The target is oxalate decarboxylase OxdC.

Target sequence: MSQKDEFHNLEDGVGGLLRELAPGLTTRIFAGEQAMLSVVTIAPHASGTLHHHPEEQWGVLLEGTAIRVQGDEEIPVKKGDFWRTPGNVPHTMRAGPEGARVLDIFSPPRPEYRKPGKGFGA

Starting minibinder sequence: NRERLERNIANVREQLAKAPGGPLTAEERAAAYEEMARIMEARGLPRSWDEFLERYPELWRYIGKREAMRIYAHRILAELEAELARQ

In silico complex, binder last:
């Protein structure tokens, strides 16, 4: 199967804009016109920074386990769980003992994630 | 864009309106809110709430992560409302 600009795989580590979000958290970012996908790999026990952004976010736990912190909730999540983060609601995530892989979806695309850089943006 | 800003203000207000947690009295909560806001102002943004609360364990003992998150959400709301007023 040939690989094309519009066709991607969540597991093969290929493509996208590489970005370090925090120690132990890296992502590959795939920006479209109306939405942006970010495939995040989180090392065992690694935790993201507490942050917020105006863009609505959906997240899906693809692999491993984590604790999702969002608003005033702290929710254990496992493979197949997914969630919505309304714009500007503060959030972070902490991976479990085997780490985690998360698909993040932003709409509209985050401008900070369209260029090389580090961190969660603002 | 004004419409998204208004929607996001509503999102944060809705998050704040959810059932409160924590064992603090109203007076203790107000004092903790002021202390946390002052620390964040003096120190800048923390890398994570866990790191912030580990460095100030006396605050952690009295407010917990849930209340600390509510303090942060109030700060976010103030920033968004100030931005709306400038439009």
């Amino acid at each position: 199967m040939s690989q094309k600009d519009e066709f991607h795989n969540l597991e093969d580590g290929v493509g996208g804009l590489l970005r370090e979000l925090a120690p132990g958290l890296t992502t590959r970012i795939f920006a479209g016109e109306q939405a942006m996908l970010s495939v995040v790999t989180i090392a065992p026990h690694a935790s993201g920074t507490l942050h917020h952004h105006p863009e609505e976010q959906w997240g899906v736990l693809l692999e491993g386990t984590a604790i999702r912190v969002q608003g005033d909730e702290e929710i254990p999540v496992k493979k197949g769980d997914f969630w919505r983060t309304p714009g500007n609601v503060p959030h972070t995530m902490r991976a479990g003992p085997e780490g985690a892989r998360v698909l993040d979806i932003f709409s509209p695309p985050r401008p900070e994630y369209r260029k090389p850089g580090k961190g969660f943006g603002a | 864009n004004r419409e998204r800003l208004e929607r996001n203000i509503a999102n944060v207000r809705e998050q704040l309106a959810k059932a409160p947690g924590g064992p603090l009295t109203a007076e203790e909560r107000a004092a903790a809110y002021e202390e946390m806001a002052r620390i964040m102002e003096a120190r800048g943004l923390p890398r994570s709430w866990d790191e912030f609360l580990e460095r100030y364990p006396e605050l952690w003992r009295y407010i917990g992560k849930r209340e600390a998150m509510r303090i942060y959400a109030h700060r976010i709301l103030a920033e968004l409302e100030a931005e709306l007023a400038r439009q």

Every structure and every effect on binding described here is a computational prediction, not a measurement.

## Step 1: positions 4 and 8

With arginine 4 changed to lysine and asparagine 8 to serine, the binder is predicted to bind far less strongly than the starting design. Originally, binder Arg4 rests against target Pro54, while binder Asn8 hydrogen-bonds to the target's Pro54 backbone and Asn88. The variant cannot be placed reliably. Serine may be too short to bridge these partners, though neither substitution is tested alone. The starting design remains the template, the best design so far.

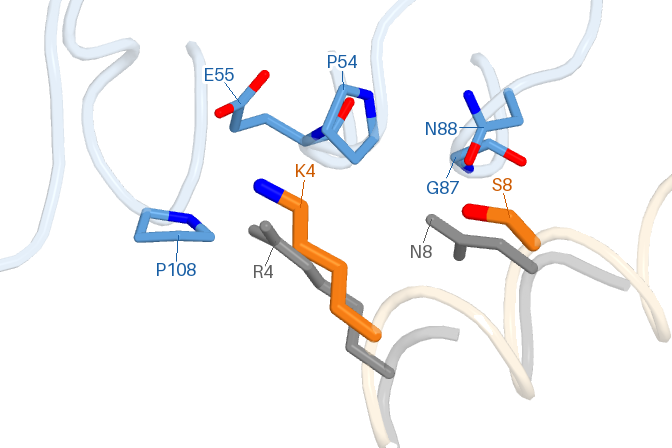
Arginine 4 to lysine and asparagine 8 to serine, overlaid on the template's pose near target Pro54 and Asn88, with old side chains gray, new ones orange and target residues blue. Only one of the repeated predictions is pictured each time, with dashes for its possible hydrogen bonds; some don't hold up in repeat predictions, and the text doesn't count them.

## Step 2: positions 8, 15 and 70

The variant with asparagine 8 to glutamine, glutamine 15 to asparagine and arginine 70 to serine is a far weaker predicted binder than the template. No dependable pose emerges. In the template, Gln15 lies against target Gly71 and Val89, and Arg70 has no lasting contact. Binder positions 8 and 15 keep their amides but change length, suggesting that reach matters.

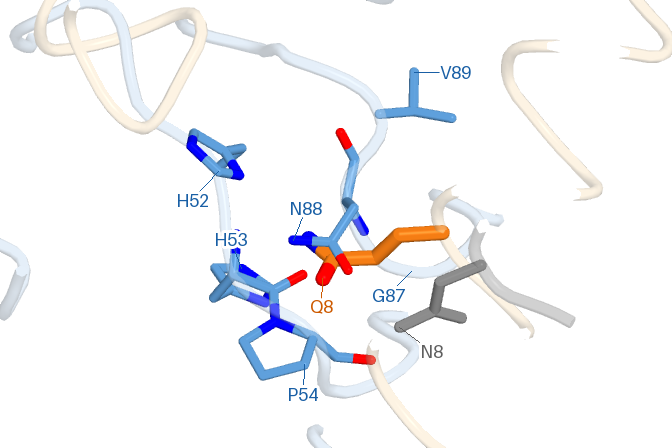
Asparagine 8 to glutamine, overlaid on the template's pose near target Pro54, Gly87 and Asn88.

## Step 3: positions 65 and 80

Against the target, the variant with lysine 65 to isoleucine and leucine 80 to glutamate is predicted to perform worse than the template. Beforehand, binder Lys65 grazes target Glu74 and binder Leu80 leans on target Asn88. Trading that nonpolar leucine for a charge could be costly, but the new pose is too uncertain to assign a cause.

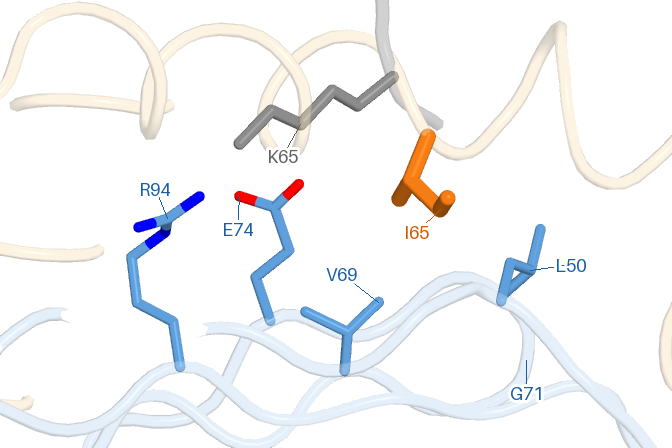
Lysine 65 to isoleucine, with target Val69, Glu74 and Arg94.

## Step 4: position 19

Change alanine 19 to methionine, and the binder is now predicted to bind far more readily. In this binder loop, alanine hardly reaches target Asp72, whereas the longer, flexible methionine settles against it. Binder Lys18 also gains contact with target Asp72, and binder Met36 with target Pro76, so the added reach appears to seat the wider interface. This variant becomes the template.

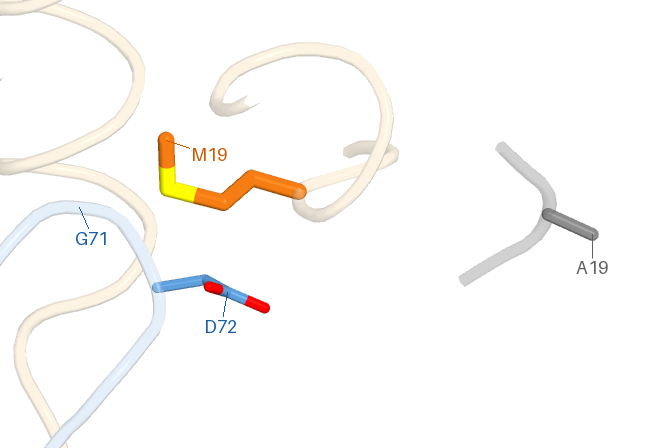
Alanine 19 to methionine beside target Gly71 and Asp72, with the old binder overlaid on the new pose.

## Step 5: positions 19, 62 and 86

The variant with methionine 19 to proline, tyrosine 62 to arginine and arginine 86 to glutamine, set against the template, is a weaker predicted binder. Binder Pro19 gives up the contact with target Asp72. Binder Tyr62 hydrogen-bonds to target Ser47 and lies against target Val69 and Arg94, and arginine keeps none of this. The pose shifts, and either loss could contribute. Binder position 86 has no stable contact either way.

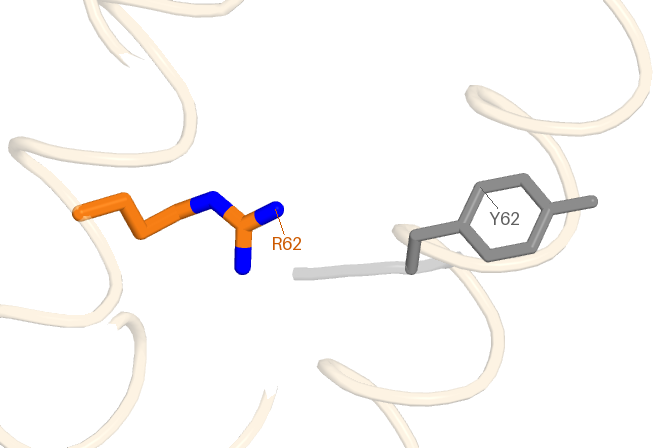
Tyrosine 62 to arginine, with the old binder overlaid on the new pose and no target residue near enough to draw.

## Step 6: positions 43 and 72

Bearing arginine 43 to tryptophan and tyrosine 72 to arginine, the binder is expected to bind far less strongly. In the template, Arg43 forms a salt bridge with target Asp81 and hydrogen-bonds to the target's Pro76 backbone. Binder Tyr72 covers target Leu50, His51, His52 and Pro90. Tryptophan lacks the charge and arginine the aromatic ring, so both are plausible causes, although the variant has no trustworthy pose.

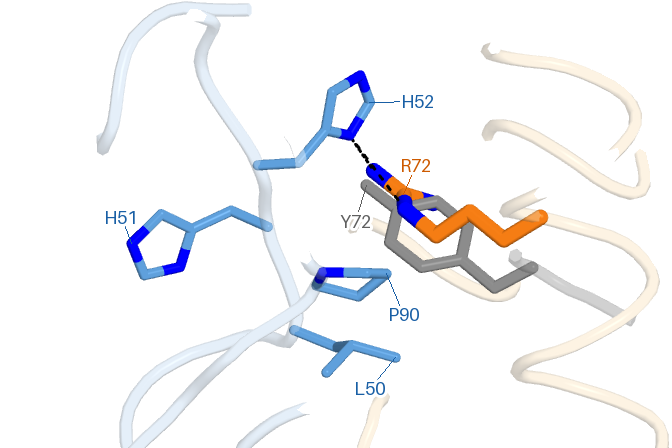
Tyrosine 72 to arginine, with target Leu50, His51, His52 and Pro90.

## Step 7: positions 50, 56 and 63

The variant with aspartate 50 to glutamate, tyrosine 56 to alanine and isoleucine 63 to histidine is a stronger predicted binder than the template. Binder position 50 stays free of lasting contact, position 56 brushes target Arg94 instead of Pro97, and position 63 loses a backbone hydrogen bond to target Glu74. Binder Leu53 newly meets target Ile67, but the contacts do not clearly explain the gain. All three substitutions enter the template.

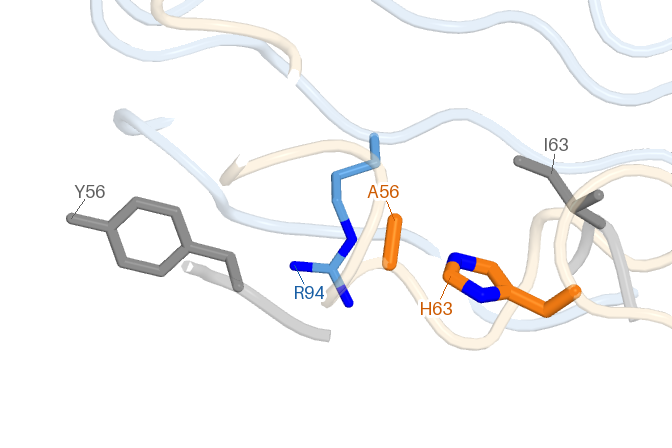
Tyrosine 56 to alanine and isoleucine 63 to histidine, with target Arg94 and the old binder overlaid on the new pose.

## Step 8: positions 46 and 53

Against the target, the variant with proline 46 to threonine and leucine 53 to aspartate is predicted to perform about on par with the template. Binder position 46 makes no persistent contact, and Asp53 loses leucine's contact with target Ile67. Binder Leu45 also leaves target Pro76, and binder Glu58 loses its salt bridge to target Arg94. These contacts seem dispensable here. The template is unchanged.

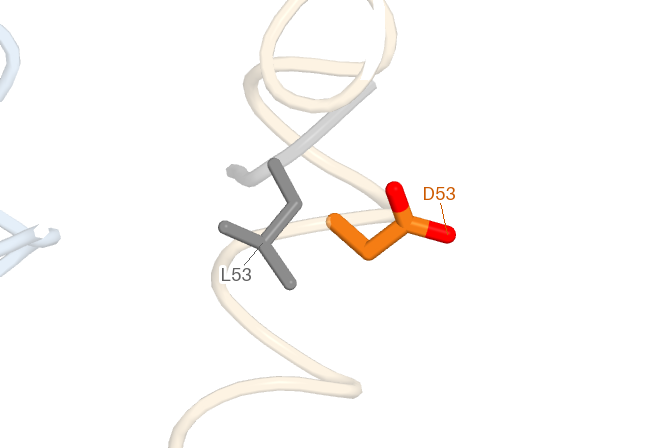
Leucine 53 to aspartate, with the old binder overlaid on the new pose and no target residue in range.

## Step 9: positions 61 and 72

Change arginine 61 to histidine and tyrosine 72 to isoleucine, and the modelled binder binds less readily. Binder position 61 loses its backbone hydrogen bond to target Glu74. Binder Ile72 retains target Leu50 and Pro90 but misses His52, perhaps for want of the ring's reach. The pose shifts, loosening contacts with target Asp72 and Pro76.

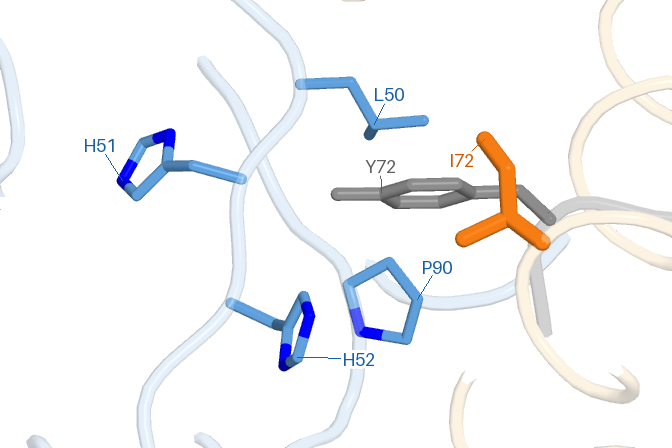
Tyrosine 72 to isoleucine, with target Leu50, His52 and Pro90.

## Step 10: position 69

The methionine 69 to isoleucine variant, set against the template, is a far weaker predicted binder. Met69, in the binder's fifth helix, fits against target Leu50, Gly71 and Pro90. Isoleucine only skims this region, and the pose shifts, parting binder Gln15 and Lys18 from target Asp72. Both side chains are hydrophobic, so shape is the likely issue: isoleucine is shorter and branches close to the backbone.

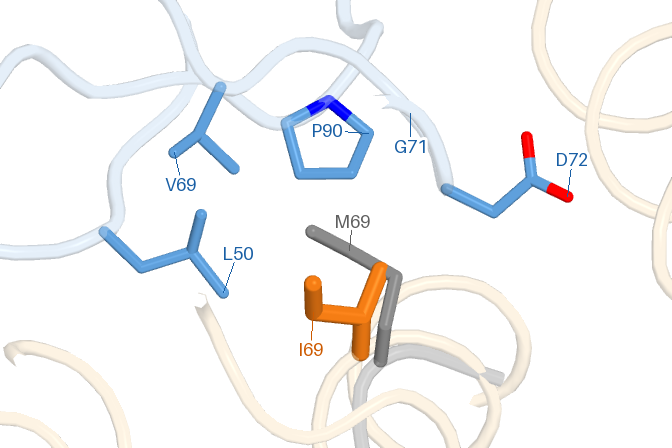
Methionine 69 to isoleucine, with target Leu50, Gly71, Asp72 and Pro90.

## Step 11: positions 3, 21 and 69

Bearing glutamate 3 to alanine, glycine 21 to valine and methionine 69 to isoleucine, the binder is predicted to bind less strongly. Binder Ile69 again makes only glancing contact where methionine fits closely. Binder positions 3 and 21 do not steadily engage the target, so their contacts leave unexplained why the loss is smaller than in step 10.

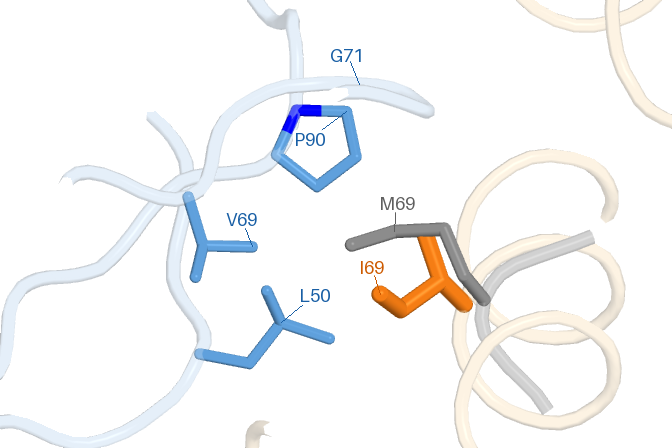
Methionine 69 to isoleucine, with target Leu50, Val69, Gly71 and Pro90.

## Step 12: positions 4 and 62

The variant with arginine 4 to lysine and tyrosine 62 to serine is computed to be a weaker binder than the template. Binder Lys4 keeps the charge but only brushes target Pro54, and Ser62 loses tyrosine's backbone hydrogen bond to target Glu74. Binder Trp49 also lifts away from target Thr65, Ala66 and Ile67. Either substitution may be responsible.

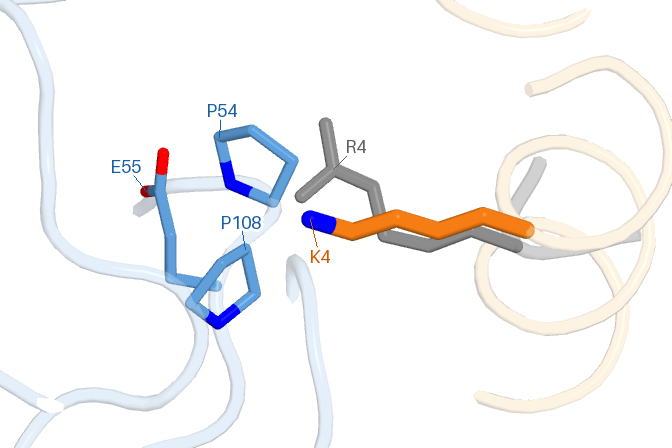
Arginine 4 to lysine, with target Pro54, Glu55 and Pro108.

## Step 13: position 61

Against the target, the arginine 61 to threonine variant is predicted to perform worse than the template. The backbone hydrogen bond to target Glu74 disappears and the pose shifts. Binder Lys65 gains a salt bridge to that glutamate, but contacts with target Asp72 and Pro76 are lost. Because the lost bond involves backbone, arginine probably acts indirectly, by positioning the binder's fourth helix.

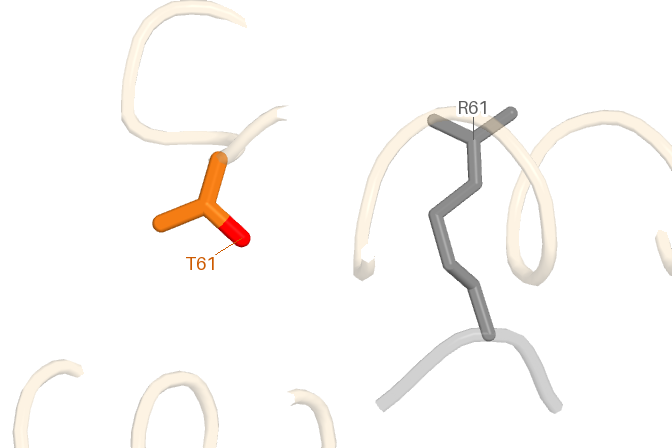
Arginine 61 to threonine, with the old binder overlaid on the new pose and no target residue close enough to show.

## Step 14: position 61 again

Change arginine 61 to isoleucine, and the binder is expected to bind less readily. Binder Ile61 exchanges the bond to target Glu74 for contact with target Arg94, which binder Tyr62 also engages. In the shifted pose, binder Met36, Ile39 and Arg43 lose their interactions with target Pro76. The local gains apparently fail to repay the distant losses.

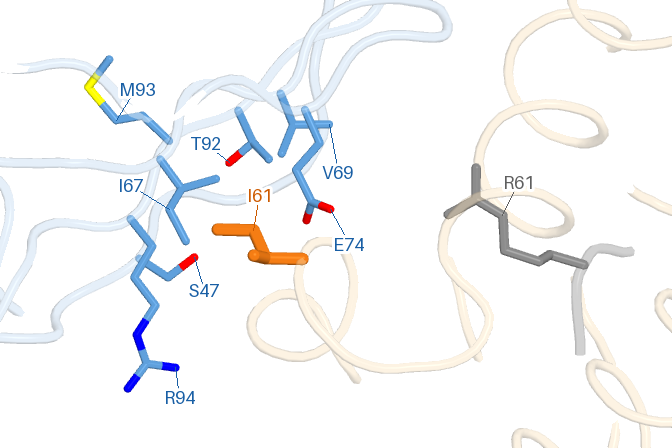
Arginine 61 to isoleucine near target Glu74 and Arg94, with the old binder overlaid on the new pose.

## Step 15: positions 45, 56 and 75

The variant with leucine 45 to phenylalanine, alanine 56 to histidine and arginine 75 to glycine, set against the template, is a far weaker predicted binder. The pose shifts: binder position 45 moves from target Pro76 to Gly119, and the binder's second helix also leaves that proline. Binder His56 loses alanine's light touch on target Arg94. Binder position 75 has no regular contact, but glycine could destabilize its helix.

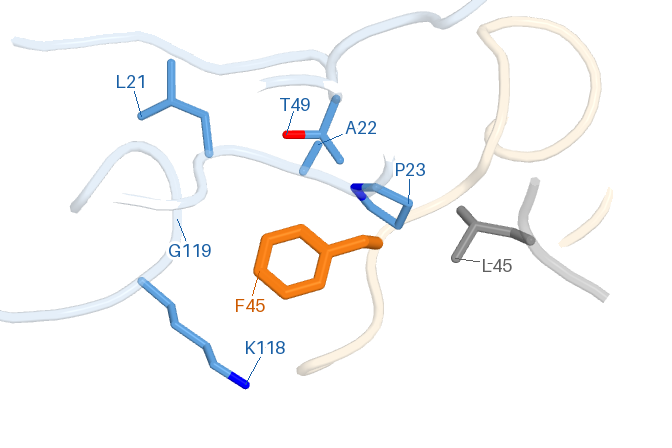
Leucine 45 to phenylalanine near target Lys118 and Gly119, with the old binder overlaid on the new pose.

## Step 16: positions 46 and 56

Bearing proline 46 to threonine and alanine 56 to histidine, the binder is predicted to bind less strongly. Neither new residue holds a contact, while binder Trp49 loses target Thr65 and binder Leu53 loses target Ile67. Since binder Thr46 is tolerated in step 8, suspicion falls on the histidine, although it is not tested alone.

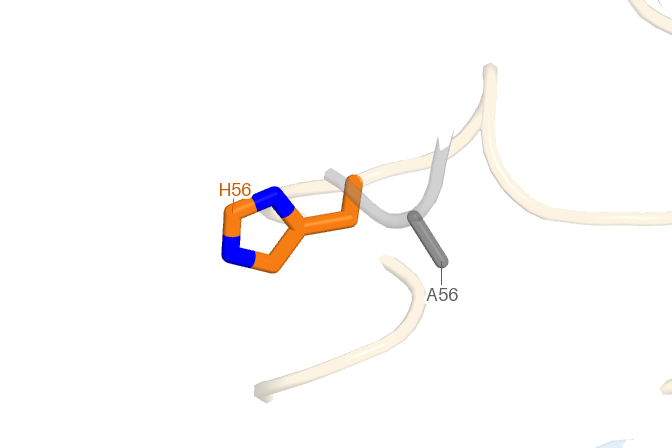
Alanine 56 to histidine, with the old binder overlaid on the new pose and no target residue nearby.

## Step 17: positions 45 and 49

The variant with leucine 45 to phenylalanine and tryptophan 49 to leucine is a stronger predicted binder than the template. Binder Phe45 keeps target Pro76 and adds Thr65, Val77 and Lys78. Binder Leu49 surrenders tryptophan's broad footprint and just grazes target Ile67, while binder Pro46 and Arg47 reach target Thr65 and Pro97, respectively. The smaller leucine may let this loop settle. Given step 15, any benefit of phenylalanine seems to depend on the accompanying substitutions. Both changes are kept.

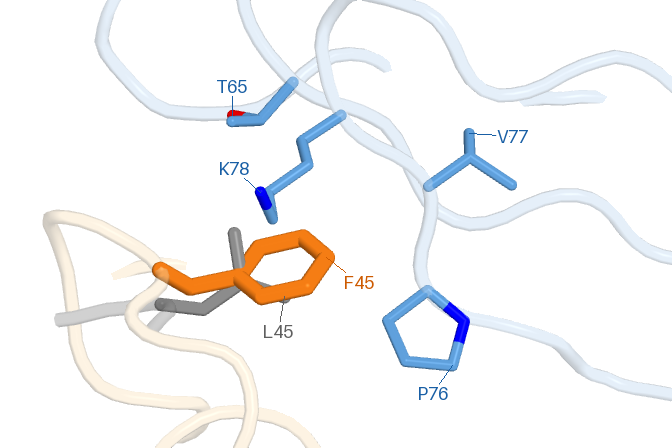
Leucine 45 to phenylalanine, with target Thr65, Pro76, Val77 and Lys78.

## What the predictions favor

The step 17 design is the best overall and is predicted to bind far better than the start. It carries alanine 19 to methionine, leucine 45 to phenylalanine, tryptophan 49 to leucine, aspartate 50 to glutamate, tyrosine 56 to alanine and isoleucine 63 to histidine.

Final sequence: NRERLERNIANVREQLAKMPGGPLTAEERAAAYEEMARIMEARGFPRSLEEFLERAPELWRYHGKREAMRIYAHRILAELEAELARQ

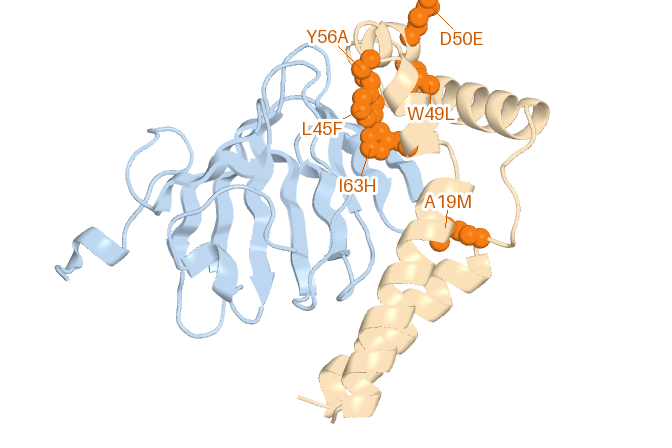
The final complex, with the target pale blue, the binder pale orange and side chains that differ from the start as orange spheres.

The predictions most clearly favor long, flexible, nonpolar side chains at binder positions 19 and 69. Methionine suits both, reaching target Gly71 and Asp72 from the first, and target Leu50, Gly71 and Pro90 from the second. Arginine is also preferred at binder position 61, perhaps for positioning, since it is not among the final design's contacts.

Combined substitutions give more tentative support to the rest. They favor the short amide of binder Asn8 between target Pro54 and Asn88, with binder Arg4 and Gln15 on the same helix. They also favor the positive charge of binder Arg43 opposite target Asp81, and the ring of binder Tyr72 over target Leu50, His52 and Pro90. Binder Phe45 suits the target strand around Pro76 when paired with binder Leu49, and a small residue seems preferable at binder position 56. Binder Phe52, never varied, spreads across target Thr65 to Ile67 and Ala95 to Pro97.

The predictions argue against isoleucine at binder position 69, and against assuming that similar chemistry means a similar fit. They also disfavor gaining a local contact, even a salt bridge, in a pose that draws the binder away from target Asp72 or Pro76.